Scientist: How does a helical minibinder grip a surface of aromatic rings and greasy side chains while also satisfying the polar groups among them? That is the problem posed by this site on a DUF1906 domain-containing protein from Polyangium.

The target sequence is: MGSGRIIHFSPGTVGVDKTGAPIPSGSAKQLYGLGYRFALRGIGVPNVASSQAGQLTASELAGLFGAGLAVSLFQLNFLQRTIDAAQGTADANYLVEQAQAFGFPQNTGFTLWFDLEGSMAGASAGPLLDYVNAWAAAVTAGGFAAGIYTGKQSVLSGTAISNLPNDCAYWQAAQFLPYSMPARGYQMYQLYPAGRTIANIPVDVDVVQQDFLGGTTPFLGSASTSA

The starting binder is: SDEIQLRLDKVYSQNQHKSLKQRYLLRKATPKSDSELIEKIDKGVNELLQEQIDLFKEFDKKLKESDDVEKVFEELEKKFKEIYNKKVEEIKS

Colleague: The binder lays its first helix along the target's strands and loops, while its second helix meets the loops around the target's F176 and Y192. All structures and binding outcomes here are computed, not measured. Each candidate edits the template, meaning the best binder so far, and is compared with it.

Scientist: Is Q5N/L6I/Y24R a predicted gain, a loss or neutral for binding?

Colleague: A large predicted loss, so the template stays. In the starting binder, Q5 grazes the target's R196, L6 rests on its V14 and Y36, and Y24 lies against its F212. The candidate has no reliable pose, so its contacts cannot tell us which edit is responsible.

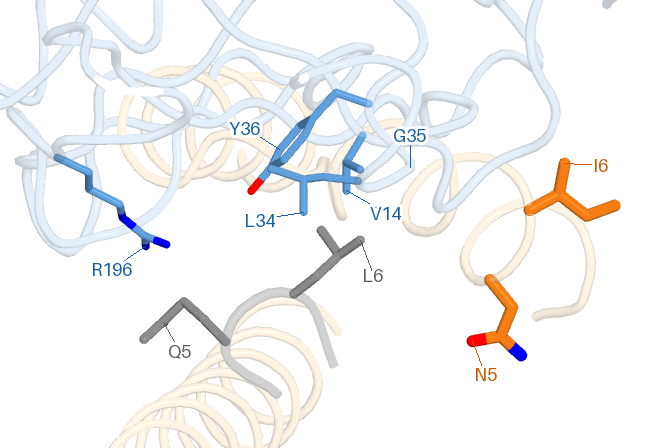
L6I and Q5N, laid onto the template's pose near target V14, Y36 and R196, with old side chains gray, new ones orange and target residues blue. Here and below, any dashes link polar atoms that lie close in one sampled model; the text goes by what most predictions agree on, which may be fewer bonds.

Scientist: Is modelled binding worse or better with L6I alone?

Colleague: Better, and it becomes the template. Isoleucine keeps the contacts with the target's V14 and Y36 and adds G35. Branching closer to the backbone may suit this patch. It also suggests that the previous loss involves Q5N, Y24R or both.

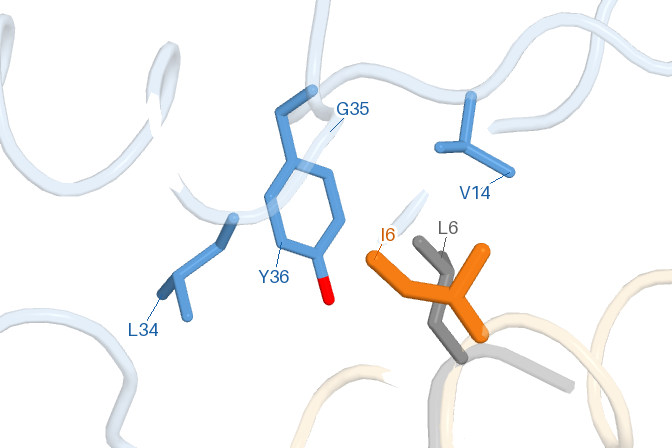
L6I beside target V14, L34, G35 and Y36.

Scientist: Would you call R23E/Q50K/F56Y beneficial, detrimental or neutral?

Colleague: Beneficial, by prediction, and all three edits carry forward. R23 rests on the target's M181, whereas E23 also packs against its Y179 and hydrogen-bonds to it. Y56 retains the packing on target Y192 and P193 and adds a hydrogen bond to R196, while K50 has less contact with target L177 than glutamine does. Binder L20 and L49 also pick up Y179. The new hydrogen bonds plausibly help, but no single edit can take the credit.

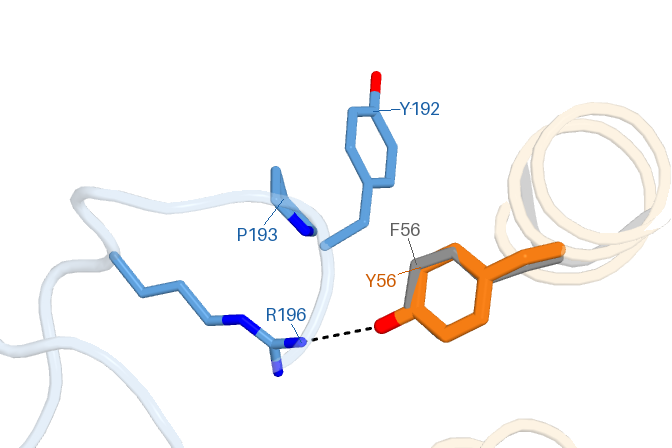
F56Y beside target Y192, P193 and R196.

Scientist: With S13W/K21F/N46I, would binding be expected to suffer?

Colleague: Yes, it is predicted to suffer, and we keep the template. Serine touches only the target's V207, while tryptophan spreads over P11, G12, Y189 and Q209 too. F21 stays on target F212. But I46 trades asparagine's packing and backbone hydrogen bond at target Y179 for contact with L177, and binder L20 leaves Y179 and F212. Broader contact in one place apparently fails to offset losses elsewhere.

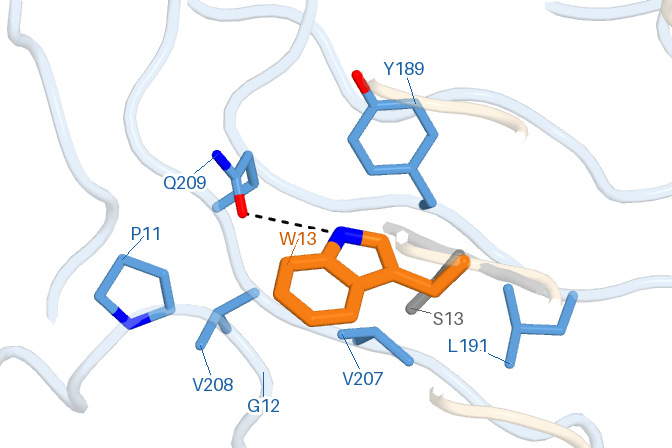
S13W among target P11, G12, Y189, V207 and Q209.

Scientist: Does Y12R/L20F/L49V make the binder stickier in the predictions?

Colleague: No, it is predicted to be far less sticky, and is dropped. In the template, Y12 covers the target's L191, L49 meets F176, L177 and Y179, and L20 nestles among Y179, M181, Y186, Y189 and F212. A rigid ring might crowd that cluster, but no dependable pose emerges to check the idea.

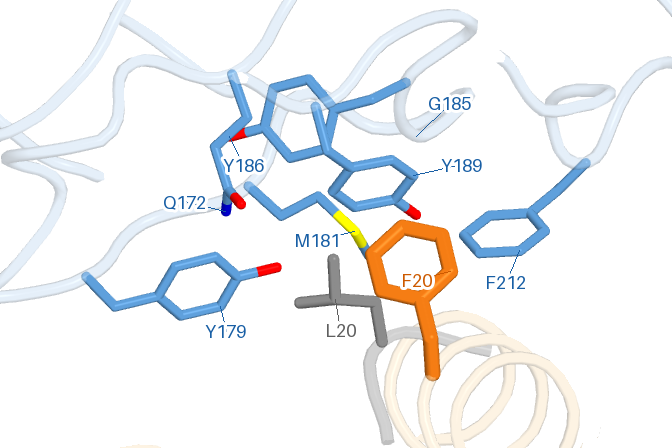
L20F, laid onto the template's pose among target Y179, M181, Y186, Y189 and F212.

Scientist: How would you label E3K: gain, loss or neutral?

Colleague: Neutral in the predictions, so E3 stays. Glutamate has no persistent contact with the target, and lysine only brushes its L34. The position seems too peripheral for a charge reversal to matter.

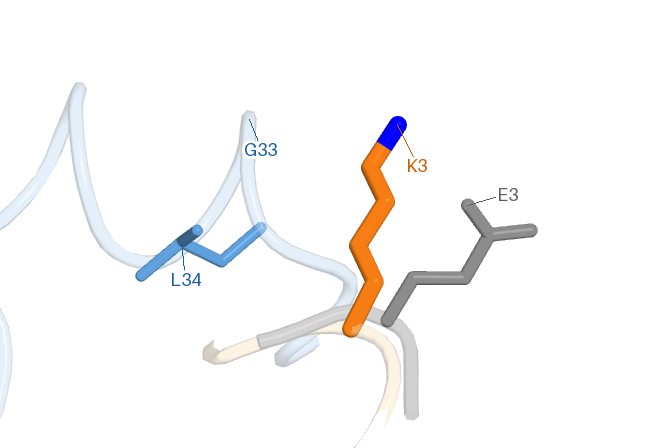
E3K near target G33 and L34.

Scientist: Is binding predicted to be worse or better with S13I/I53L/Y56F?

Colleague: Better, and this is the new template. I13 extends serine's contact with the target's V207 to Y189 and L191, a hydrophobic patch that should suit it. L53 keeps target Y192 but leaves F176, and the restored F56 moves to L191, giving up the hydrogen bond to R196. Binder Q16 now touches F176, and H17 bonds to the backbone of target Q210. Filling the patch is a plausible explanation, though the edits are not separated.

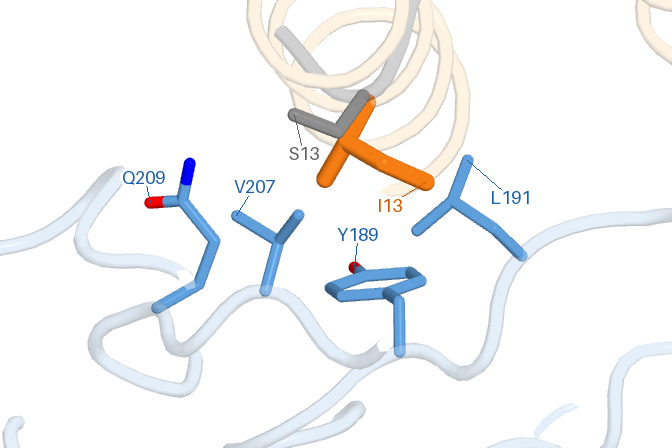
S13I beside target Y189, L191, V207 and Q209.

Scientist: Which label fits I13L/Q16E/L20M: beneficial, detrimental or neutral?

Colleague: Strongly detrimental, as modelled, so none is kept. L13 loses the target's L191, E16 loses the hydrogen bond to Q172 and the packing on F176, and M20 loses Y179 and F212. Glutamate cannot donate a hydrogen bond as glutamine can, which may matter here. Each swap looks conservative, yet each thins the interface.

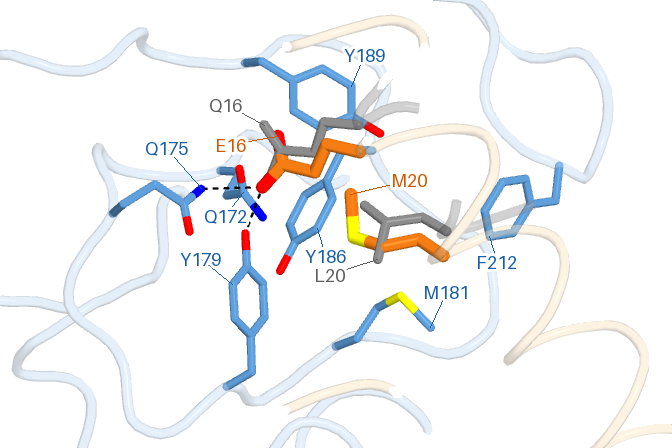
L20M and Q16E near target Q172, Y179, M181, Y189 and F212.

Scientist: If we take L49V alone, does predicted binding suffer?

Colleague: No, it is expected to hold steady, and the template stands. The shorter valine keeps the target's Y179 but no longer reaches F176, while binder Q16 and V45 each shed some packing. Those contacts seem dispensable, which points toward Y12R or L20F in the earlier candidate containing L49V.

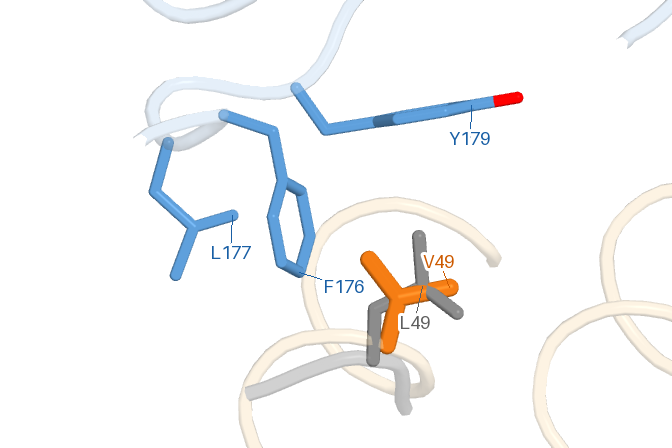
L49V beside target F176, L177 and Y179.

Scientist: Does D9N/H17I/K21R make for a stickier binder?

Colleague: No, it is modelled as much less sticky, and is set aside. N9 replaces a salt bridge to the target's R196 with a hydrogen bond to the Y192 backbone. I17 still packs on target Y189 and Q209, but lacks histidine's hydrogen bonds to Y189 and the Q210 backbone, and its contact with F212. R21 stays on F212, while binder I6 and K10 leave target V14. The lost polar anchors are likely suspects.

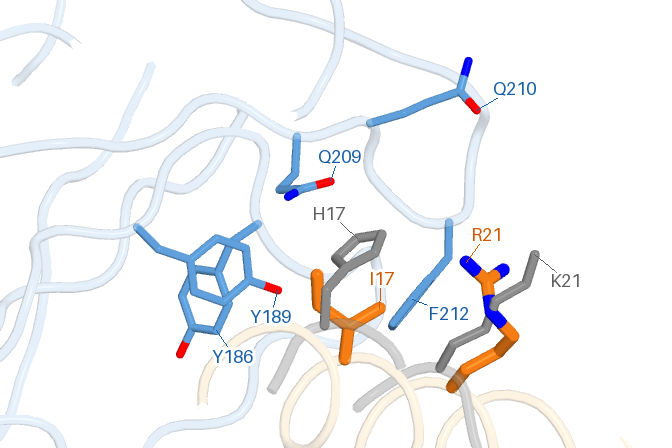
H17I and K21R near target Y189, Q209, Q210 and F212.

Scientist: Is Q5Y/I6Y/I13M a gain, a loss or neutral?

Colleague: A large predicted loss, with no change of template. The pose shifts. Y5 meets the target's P193 instead of grazing R196, Y6 abandons V14, G35 and Y36 for L191 and V205, and M13 retains only Y189. The added rings may be too bulky for the helix's original seat.

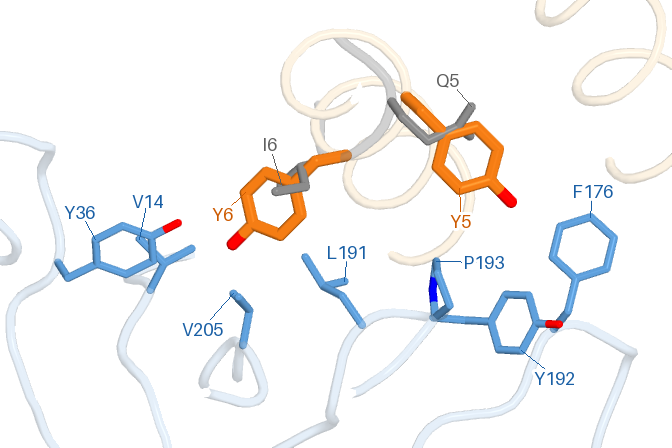
I6Y and Q5Y near target V14, Y36, L191, P193 and V205, with the old binder laid onto the new pose.

Scientist: Does H17K/E23R/V45F leave binding worse or better?

Colleague: Far worse, by prediction, so it goes no further. K17 hydrogen-bonds to the target's Q209 but gives up histidine's contacts with Y189, Q210 and F212. R23 loses target Y179 and merely skims S180 and M181, and F45 finds no lasting contact where valine meets Y179. Both the histidine's network and the hold on Y179 erode, and either could matter.

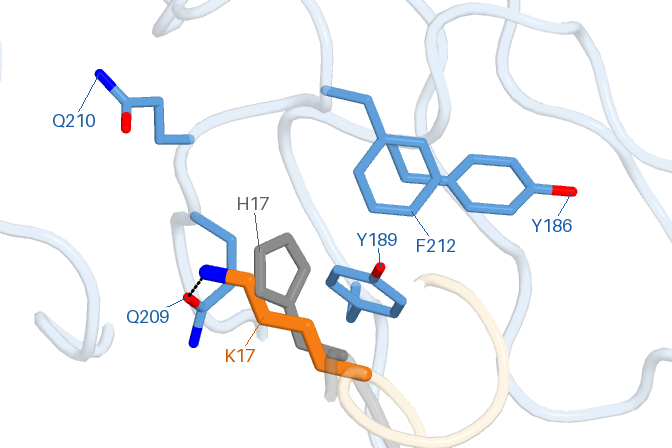
H17K near target Y189, Q209, Q210 and F212.

Scientist: Is I13E beneficial, detrimental or neutral?

Colleague: Severely detrimental in the model, so I13 stays. Isoleucine sits on the target's Y189, L191 and V207, whereas the glutamate candidate has no trustworthy pose. Burying a charge against that patch would probably cost its hydration with little in return.

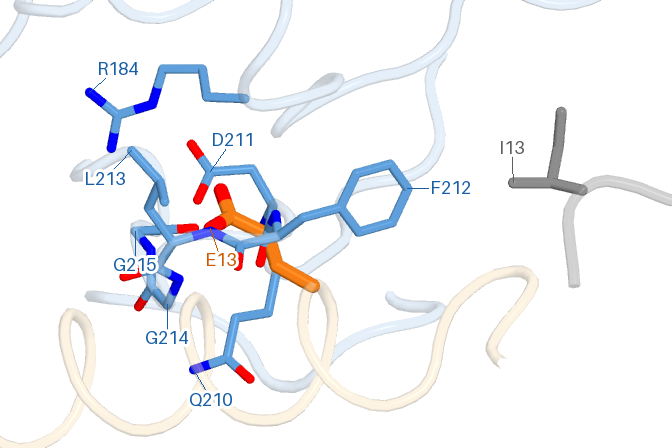
I13E, laid onto the template's pose, with target R184, Q210, D211, F212 and L213 drawn.

Scientist: Would binding suffer with E23L/Y24W/N46L?

Colleague: No, it is predicted to stay about level, and the template is unchanged. L23 loses the target's Y179, and L46 keeps the packing on P178 and Y179 without asparagine's backbone hydrogen bond. W24 keeps target F212, adds L213 and bonds to the A183 backbone. Tryptophan may be compensating, or the lost bonds may be worth little.

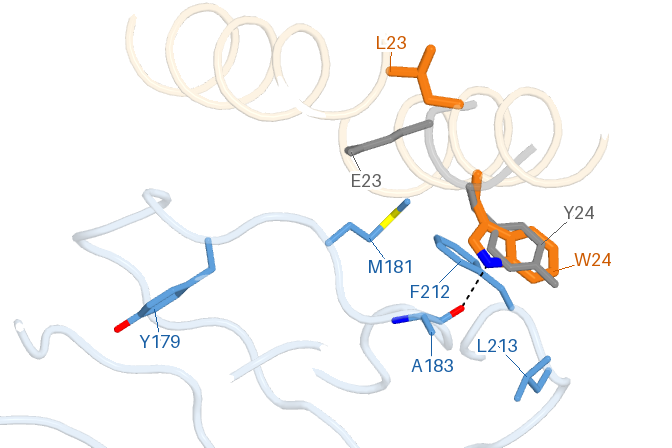
Y24W and E23L near target Y179, A183, F212 and L213.

Scientist: Is the binder stickier with K10W?

Colleague: No, far less sticky in the predictions, so K10 remains. Lysine lies against the target's V14, while tryptophan moves to P11, G12 and V207. Binder I6, Y12 and H17 lose their packing on target Y36, L191 and Y189, respectively. The bulky ring seems to unsettle its neighbors along the helix.

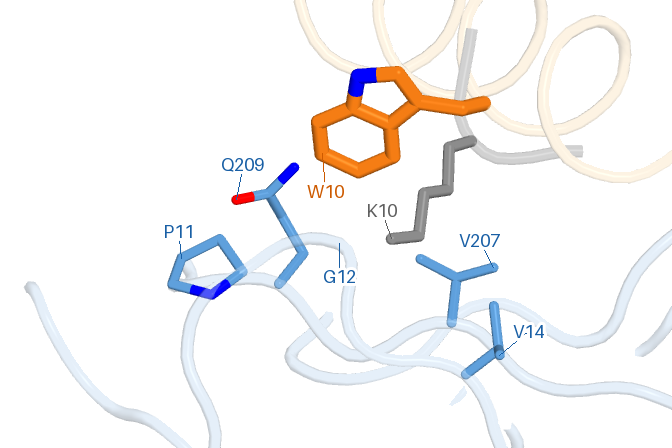
K10W near target P11, G12, V14 and V207.

Scientist: Gain, loss or neutral for I6T/K21W/Y24H?

Colleague: A heavy modelled loss, and we keep the template. T6 hydrogen-bonds to the target's Y36 but forfeits isoleucine's packing on V14, G35 and Y36. W21 and H24 both stay on target F212, yet binder H17 loses its packing on Y189 and F212 and its bond to Q210. The helix may be loosening at both ends.

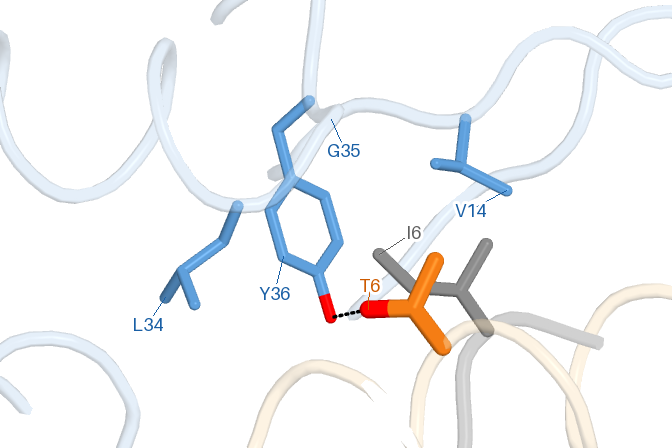
I6T beside target V14, L34, G35 and Y36.

Scientist: Is binding worse or better with I6T/D9L/I13M?

Colleague: Much worse, as computed, so these edits are dropped. T6 holds only the target's Y36. L9 still touches L191 and R196 but cannot form a salt bridge, and M13 loses Y189. Binder Q16 also loses its bond to target Q172. Weaker packing and lost polar pairing could both contribute.

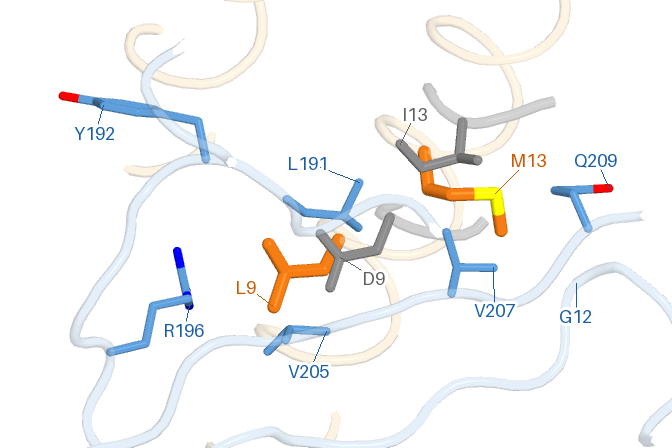
I13M and D9L near target L191, R196, V205 and V207.

Scientist: Which label would you give E23R alone: beneficial, detrimental or neutral?

Colleague: Strongly detrimental in the predictions, so E23 stays. Arginine rests on the target's M181 instead of bonding to Y179, and binder L20, V45 and N46 lose contacts with Y179 too. Since the candidate with L23 holds level without glutamate's bond, that bond alone may not explain the loss. Arginine's length or charge may disturb this loop.

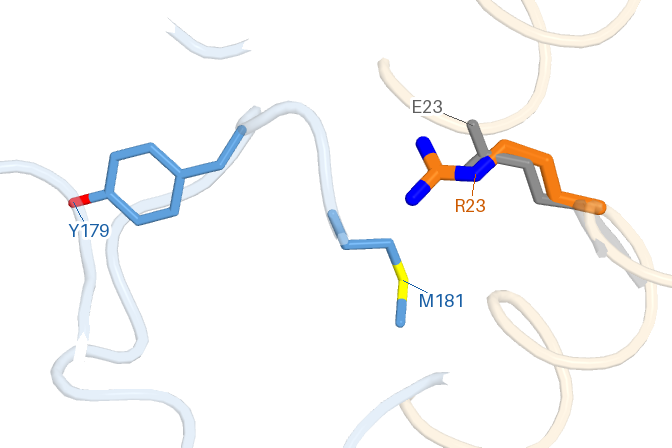
E23R beside target Y179 and M181.

Scientist: Which binder comes out best overall?

Colleague: The one carrying L6I/S13I/R23E/Q50K/I53L. Its predicted binding is far better than the starting binder's, with a confidently modelled interface.

Its sequence is: SDEIQIRLDKVYIQNQHKSLKQEYLLRKATPKSDSELIEKIDKGVNELLKEQLDLFKEFDKKLKESDDVEKVFEELEKKFKEIYNKKVEEIKS

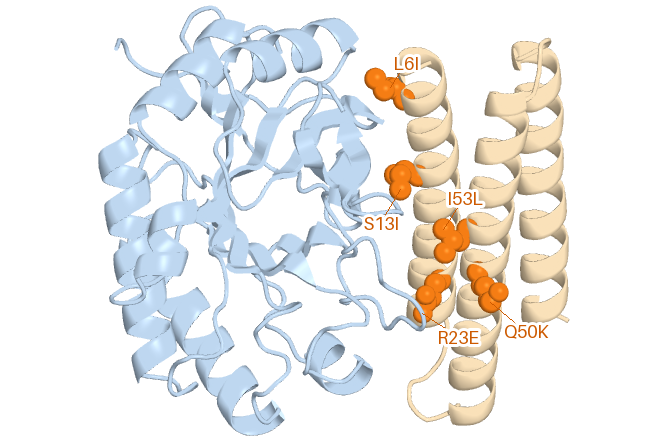
The final complex, with the target pale blue, the binder pale orange and side chains that differ from the start as orange spheres.

Scientist: So what does this target want from a binder?

Colleague: The predictions favor a first helix with well-fitted aliphatic side chains: I6 on the target's V14, G35 and Y36, I13 on its Y189, L191 and V207, and L20 in the aromatic cluster that includes Y179 and F212. Around these they favor polar partners: D9 for target R196, Q16 for Q172, H17 for Y189 and the Q210 backbone, and E23 for Y179. Binder Y12 and Y24 add aromatic packing on target L191 and F212, and the second helix covers Y179 and Y192. Several of these preferences rest on combined edits and remain tentative.

Binder positions 3 and 49 tolerate the changes tried. The clearest things to avoid, by prediction, are tryptophan at 10, glutamate at 13 and arginine at 23, and a larger side chain deserves suspicion whenever its new contacts cost its neighbors theirs.